# Shaping a minibinder for a Sphingobacterium protein

The starting design is a 71-residue helical minibinder, and its target is a polyketide cyclase/dehydrase/lipid transport protein from Sphingobacterium. All structures and effects on binding described here are computed, not measured.

Target sequence: MNFKLIALALFIFLNIGHSKAQMAAAKKVEWSVNVELDVPIERDSLWSLLKDYTLVSKLSEGYVTSIVNKDNIQPILREVTFADGSKREELLKQVDEQHRFLAFDYKDTSLPKGIKDVMFAFFTKELDDSNSRVSWLVRVEGDKDAKDALIKRLNIEMQSYRAGYSKYLNAKPKVVEMMRMN

Starting binder: SDSDSDLAQSRDPRARKLYSLAVAAPTDPGAKREFLDLLRPLDDSELVFQMREGVTGPGLVSKEEIDAAMR

Here is the predicted structure of the unmutated complex.
């Protein structure tokens, strides 16, 4: 077999592969952790709480004790401290004011052994004029055993946000009405 | 199911429409404009995220083009 035929076959294969890759269906990000809460506030009020990292200790019932920005260079590096004293560094990649969601990743140096990537996305959704939904979603990529262990821990973290938001917002509905009258 | 995870075969007709426009956009400026016009007012933040992650890239609508259209 002469290499001109082999070279032609490789060229055709590469072009077919390239065209197929361009036409290949994009896949949705598949979430490893999916925690949601419906809250009795309008979406923009929810968004104001969600993007304010200084509220996270209260809104996690102390599961997270602090979040601090380590710089102001995009993507913003943040350090998260948990109640057990452990820390995580993360990179805030997206704060979408138009669509009211944020997304961030583990910084590579914070990835546990066997984990390739961890991505968080926190979404808001309008349910009606006075009600909205927050979703705390996480994708974990890595080796199966490492991934399964981290998913369990991250699910606890996301559930702490659900509990903190539920508690905080159930305590304040009448104050919002009085503020609007001013 | 596999159809739910695949944007081309999503059970959400909004996702299928946006995907088809994004695929056409490199050679059809009308499709690109329609993609961006449909995305901008969309109130489903997860769908917006999924489009930014799933249908941008070399030869497709870029994340920069999406960001500019959202201003």
């Amino acid at each position: 077999m002469n290499f001109k035929l082999i070279a032609l076959a490789l060229f055709i294969f590469l072009n077919i592969g390239h065209s197929k890759a361009q036409m290949a269906a994009a896949k949705k990000v598949e979430w490893s952790v999916n925690v949601e809460l419906d809250v009795p506030i309008e979406r923009d009020s929810l968004w104001s709480l969600l993007k304010d990292y200084t509220l996270v200790s209260k809104l996690s019932e102390g599961y997270v004790t602090s979040i601090v920005n380590k710089d102001n260079i995009q993507p913003i590096l943040r350090e998260v401290t948990f109640a057990d004293g452990s820390k995580r560094e993360e990179l805030l990649k997206q704060v979408d004011e138009q669509h009211r969601f944020l997304a961030f990743d583990y910084k590579d140096t914070s990835l546990p052994k066997g984990i390739k990537d961890v991505m968080f996305a926190f979404f808001t959704k309008e349910l009606d004029d006075s009600n909205s939904r927050v979703s705390w979603l996480v994708r974990v990529e890595g080796d199966k055993d490492a991934k399964d262990a981290l998913i369990k821990r991250l699910n606890i973290e996301m559930q702490s946000y659900r509990a903190g938001y539920s508690k905080y917002l159930n305590a304040k509905p009448k104050v919002v009405e009085m503020m609007r009258m001013n | 199911s596999d159809s739910d995870s695949d944007l081309a075969q999503s059970r959400d007709p909004r996702a299928r429409k946006l995907y088809s426009l994004a695929v056409a956009a490199p050679t059809d400026p009308g499709a690109k404009r329609e993609f961006l016009d449909l995305l901008r007012p969309l109130d489903d933040s997860e769908l917006v995220f999924q489009m930014r992650e799933g249908v941008t890239g070399p030869g497709l609508v870029s994340k920069e083009e999406i960001d500019a259209a959202m201003r």

The binder's N-terminal loop runs alongside the target's A26–K28 loop, with Y19 from binder helix 1 nearby. Binder helix 3 lies across the target's strands, placing F49 among target V29, W31, F101, M119, A121 and F123. The end of binder helix 2 meets target Q98 and H99.

Each trial makes replacements in the binder and is compared with the parent sequence, the best design so far.

## The N-terminal loop and nearby helices

Trial 1. Is binding preserved in the L7Y variant? Prediction: no, it is greatly reduced. Binder L7 packs against target A26 and K28 and shares a backbone hydrogen bond with A26. Tyrosine may be too bulky for this close pairing, though the variant yields no reliable placement in which to check.

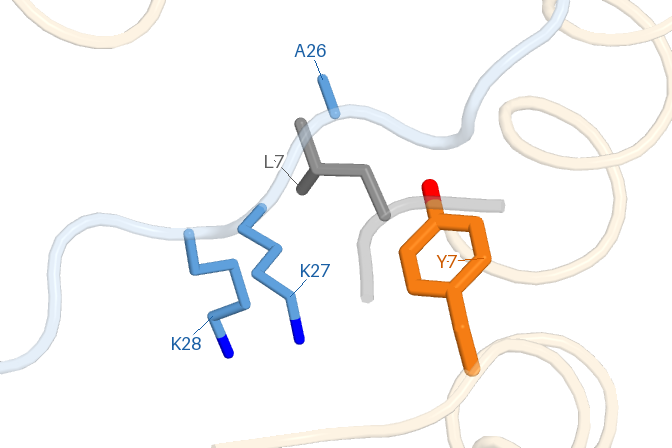
L7Y laid onto the parent's pose near target A26, K27 and K28, with the old side chain gray, the new one orange and target residues blue. Throughout, dashed lines are the polar contacts of just the one model drawn; the text goes by what most predictions agree on, which may be fewer bonds.

Trial 2. What's the verdict on Y19F with E46V? Prediction: unfavourable, with much weaker binding. Binder Y19 hydrogen-bonds to the backbone of target M23, and binder E46 to target W31. Neither new side chain can form such a bond. The variant does not dock convincingly, and either replacement could be responsible.

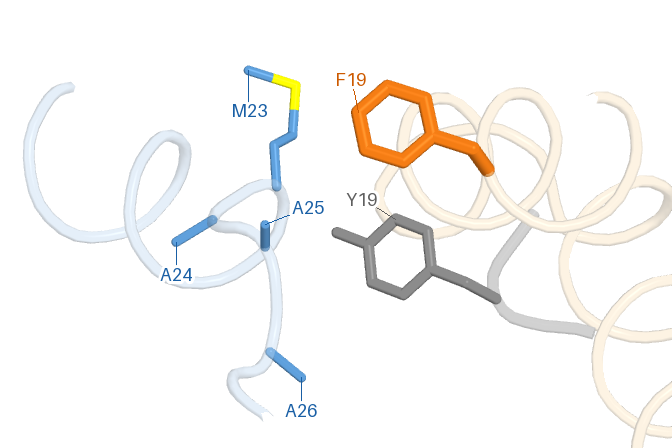
Y19F superimposed on the parent's pose beside target M23, A24, A25 and A26.

Trial 3. Are S5T and M51I tolerated without loss of affinity? Prediction: yes, and affinity even improves. T5 keeps the backbone hydrogen bond to target K28 and adds packing on target E30, plausibly through its extra methyl group. Position 51 has no lasting target contact either way, but could act through the binder's fold. Both replacements enter the parent sequence.

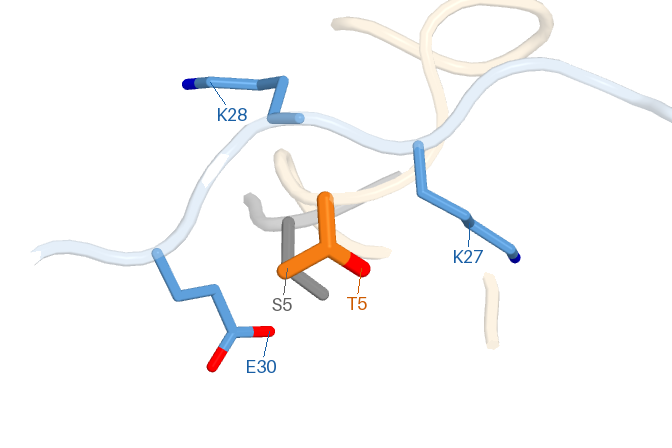
S5T beside target K27, K28 and E30.

Trial 4. Is the combination T5D, Y19F, L42E and R52Y a gain, a loss or neutral for binding? Prediction: a large loss. Binder T5 packs on target E30, where aspartate might be repelled, and tyrosine cannot reproduce the salt bridge from binder R52 to target D96. With no dependable pose, the separate effects remain unresolved.

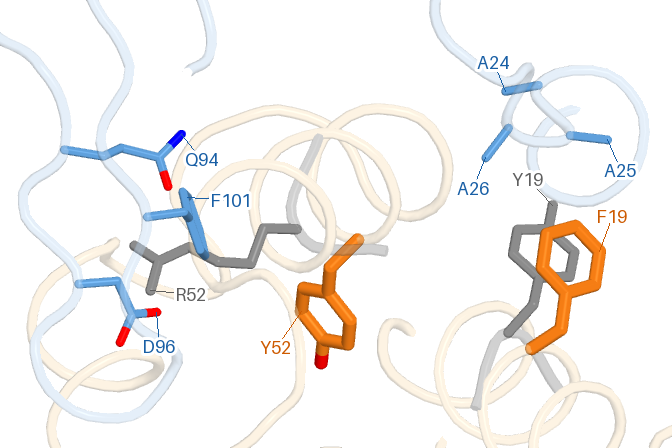
Y19F and R52Y overlaid on the parent's pose, with target A24–A26, Q94, D96 and F101.

Trial 5. Would the binder bind better or worse after D6W? Prediction: better. Binder D6 only grazes target A26 and K27, whereas W6 packs on K27 and K28 and forms a backbone hydrogen bond with A26. The broad ring probably suits the lysines' hydrocarbon stems, enough to offset binder T5 and L7 losing their contacts with K28. W6 is carried forward.

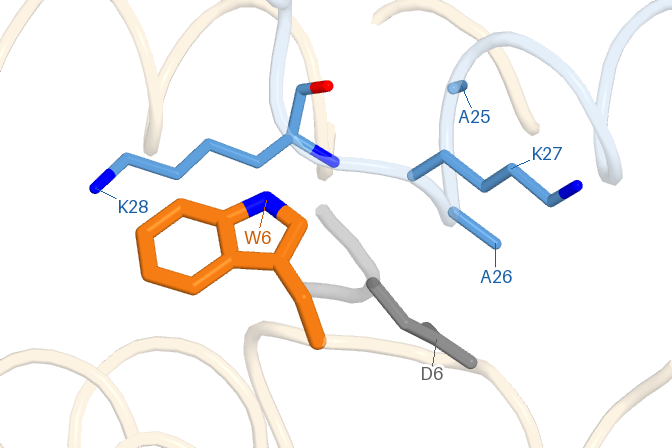
D6W next to target A25, A26, K27 and K28.

Trial 6. Do W6F, L42I, P58K and M70L together enhance binding? Prediction: yes, they enhance it. F6 still packs on target K27 and K28, though the backbone bond to A26 goes. K58 keeps proline's contact with target A25 but not Q22, while positions 42 and 70 touch the same residues as before. These contacts do not explain the gain, and all four replacements join the parent sequence.

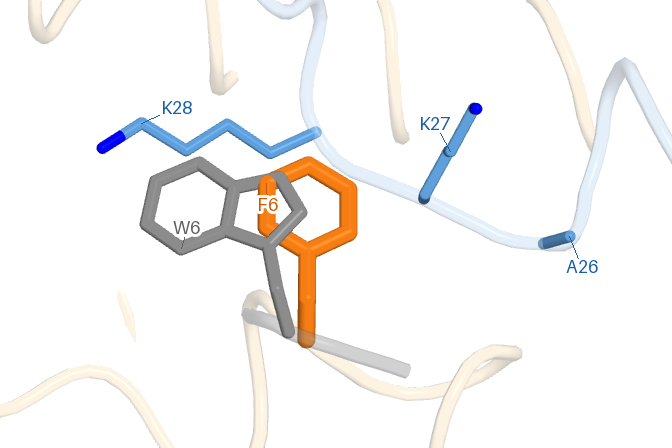
W6F alongside target A26, K27 and K28.

## The face toward target Q94–F101

Trial 7. Is binding preserved with F6L, L39T, V48E and R52F? Prediction: no, it falls sharply. Binder V48 rests on the rings of target H99 and F101, probably a poor place for a carboxylate, and R52F removes the charge that pairs with target D96. No credible complex emerges, so these remain suspects only.

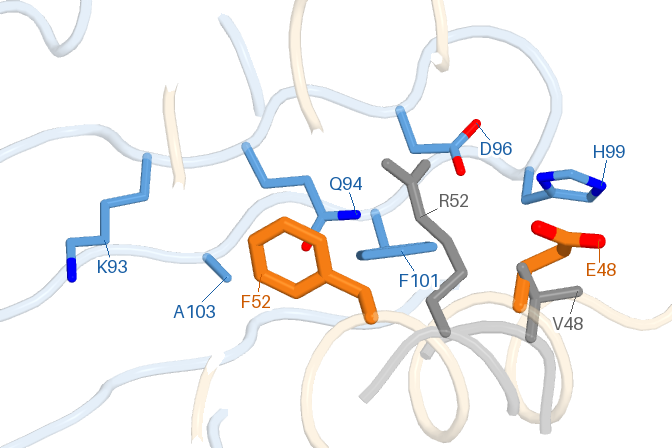
V48E and R52F placed on the parent's pose near target Q94, D96, H99 and F101.

Trial 8. What's the verdict on F6D, I42W, V48N and Q50F? Prediction: strongly unfavourable for binding. Asparagine puts a polar group where binder V48 meets the target's rings. Phenylalanine cannot make the hydrogen bond from binder Q50 to the backbone of target V29. Either could matter, as could the other two replacements, since the variant's placement is uncertain.

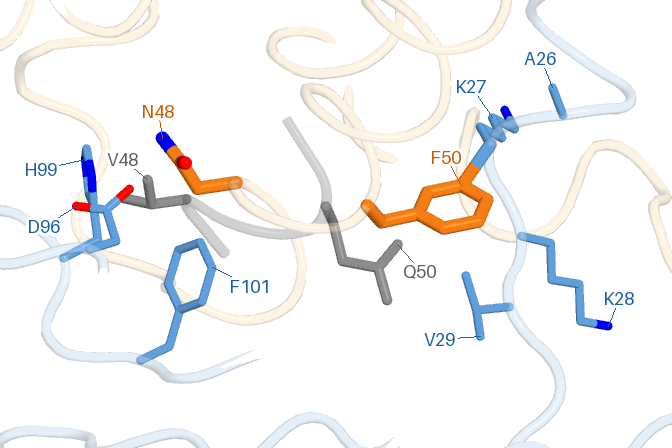
Q50F and V48N with target K28, V29, H99 and F101.

Trial 9. Are I42L and L70M tolerated without loss of affinity? Prediction: no, affinity drops. Position 42 still just brushes target H99, and position 70 still packs on target Q98 and H99. Binder F49 even adds contacts with target A103 and A121, so the contacts offer no clear cause. The parent sequence stays.

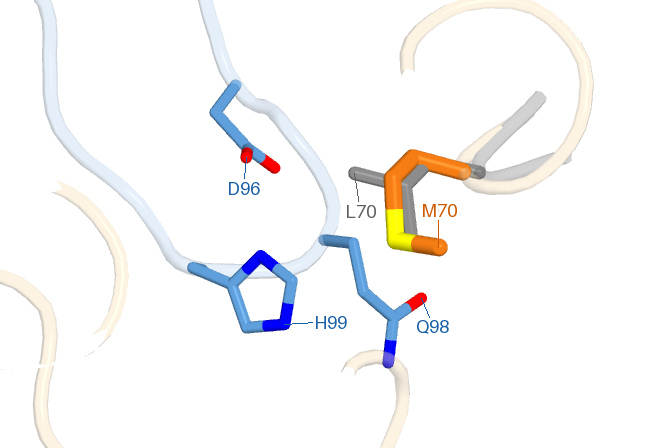
L70M beside target D96, Q98 and H99.

Trial 10. Is L39P with R52Y a gain, a loss or neutral for binding? Prediction: a large loss. The binder shifts, the backbone hydrogen bonds from its positions 39 and 40 to the target's Q98–H99 loop disappear, and the salt bridge to target D96 is gone. Proline may distort the end of helix 2, but its effect cannot be separated from the lost charge.

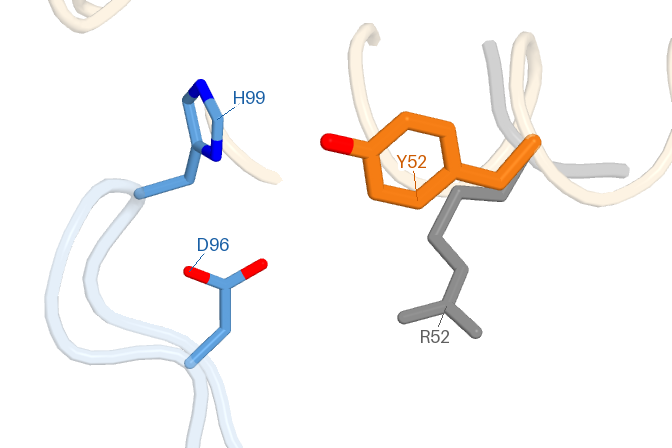
R52Y near target D96 and H99, with the old binder laid onto the new pose.

Trial 11. Would the binder bind better or worse after E53Q and L70M? Prediction: neither, it should be similar. Binder E53 makes only glancing contact with target V29, while Q53 hydrogen-bonds to target Q94. M70 packs on the same residues as leucine. The new bond brings no evident net benefit, and neither replacement is kept.

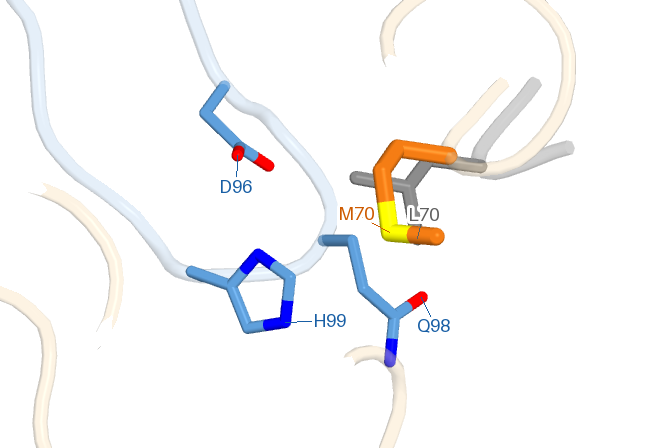
L70M with target D96, Q98 and H99.

## Helix 3 and the flanking contacts

Trial 12. Does F6D with E53Q enhance binding? Prediction: yes, binding is enhanced. D6 gives up the ring's packing on target K27 and K28, but binder T5 and L7 regain their backbone hydrogen bonds to target K28 and A26. Q53 now packs on target M119, where a neutral amide may sit more easily than a charge. Both replacements are carried forward. Since aspartate was outdone at position 6 in trial 5, its value probably depends on the surrounding sequence.

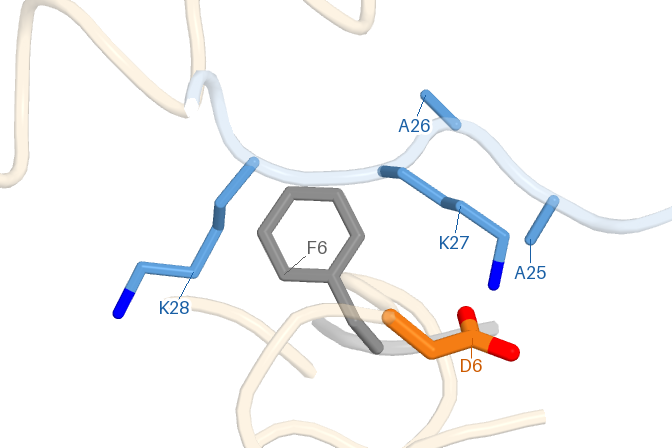
F6D next to target A25, A26, K27 and K28.

Trial 13. Is binding preserved in the variant with L39G and K63R? Prediction: no, it is much reduced. Binder L39 bonds to target H99 through its backbone, which flexible glycine may hold less firmly. K63R keeps the charge at a position that hardly reaches target K93 and Q94. That makes L39G the likelier cause, although no trustworthy pose confirms it.

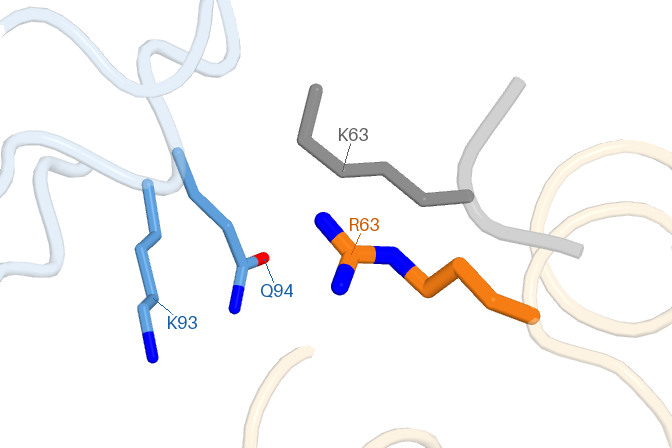
K63R near target K93 and Q94.

Trial 14. What's the verdict on E46G? Prediction: unfavourable, with far weaker binding. Glycine loses the hydrogen bond to target W31 and nearly all the packing on target F123. Farther away, binder L7 stops packing on target A26 and K28. This lone replacement suggests that E46 anchors the interface, though glycine may also loosen helix 3.

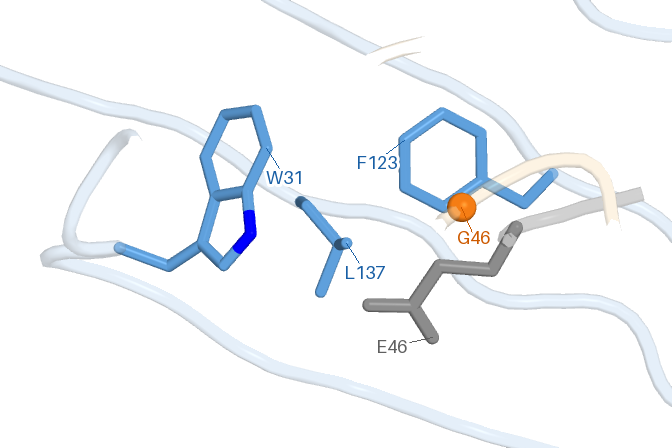
E46G beside target W31, F123 and L137.

Trial 15. Are A8V, E46A, Q50H and Q53L tolerated without loss of affinity? Prediction: no, much of the affinity is lost. A46 still packs on target F123 but cannot bond to W31. H50 keeps its packing but loses the bond to the target's V29 backbone. L53 still meets target M119, and V8 makes no consistent contact. Packing alone seems unable to stand in for the hydrogen bonds, though no replacement is isolated.

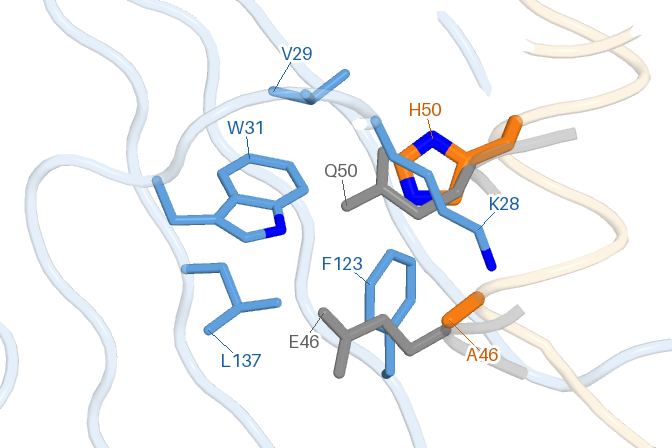
Q50H and E46A with target K28, V29, W31 and F123.

## The whole interface

The best design is the trial 12 variant, carrying S5T, L42I, M51I, E53Q, P58K and M70L, with position 6 back at aspartate. It is predicted to bind far better than the start, with a confidently modelled interface.

Final binder: SDSDTDLAQSRDPRARKLYSLAVAAPTDPGAKREFLDLLRPIDDSELVFQIRQGVTGKGLVSKEEIDAALR

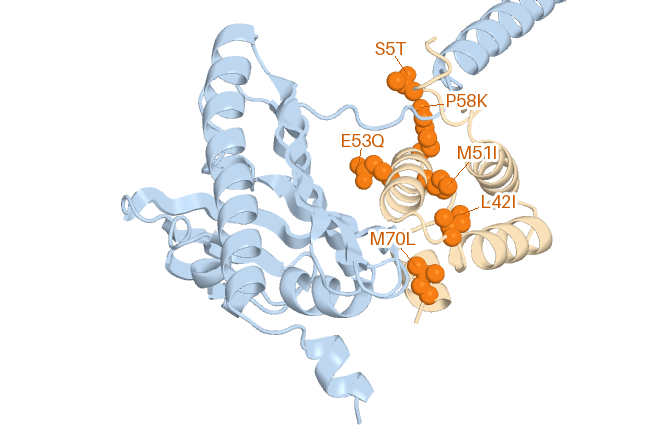
The final complex, with the target pale blue, the binder pale orange and side chains that differ from the start as orange spheres.

The predictions favor a hydrophobic centre edged with specific polar bonds. Binder F49, never varied, covers the target's patch around W31, F101 and F123, and nonpolar V48 rests on target H99 and F101. Beside them, binder E46 bonds to target W31, Q50 to the V29 backbone, and R52 pairs with D96. The best design also has a neutral Q53 against target M119.

Along the target's A26–K28 loop, the favored binder has threonine at 5, leucine at 7 and tyrosine at 19, while position 6 can be aromatic or aspartate depending on context. At the target's Q98–H99 loop, it keeps the backbone bonds of L39 and R40, with L70 packed alongside.

The clearest replacements to avoid are tyrosine at 7 and glycine at 46, each predicted to be very harmful alone. On weaker evidence from combined replacements, the predictions also disfavor phenylalanine at 19, polar residues at 48, aromatic residues at 50 or 52, and replacing L39.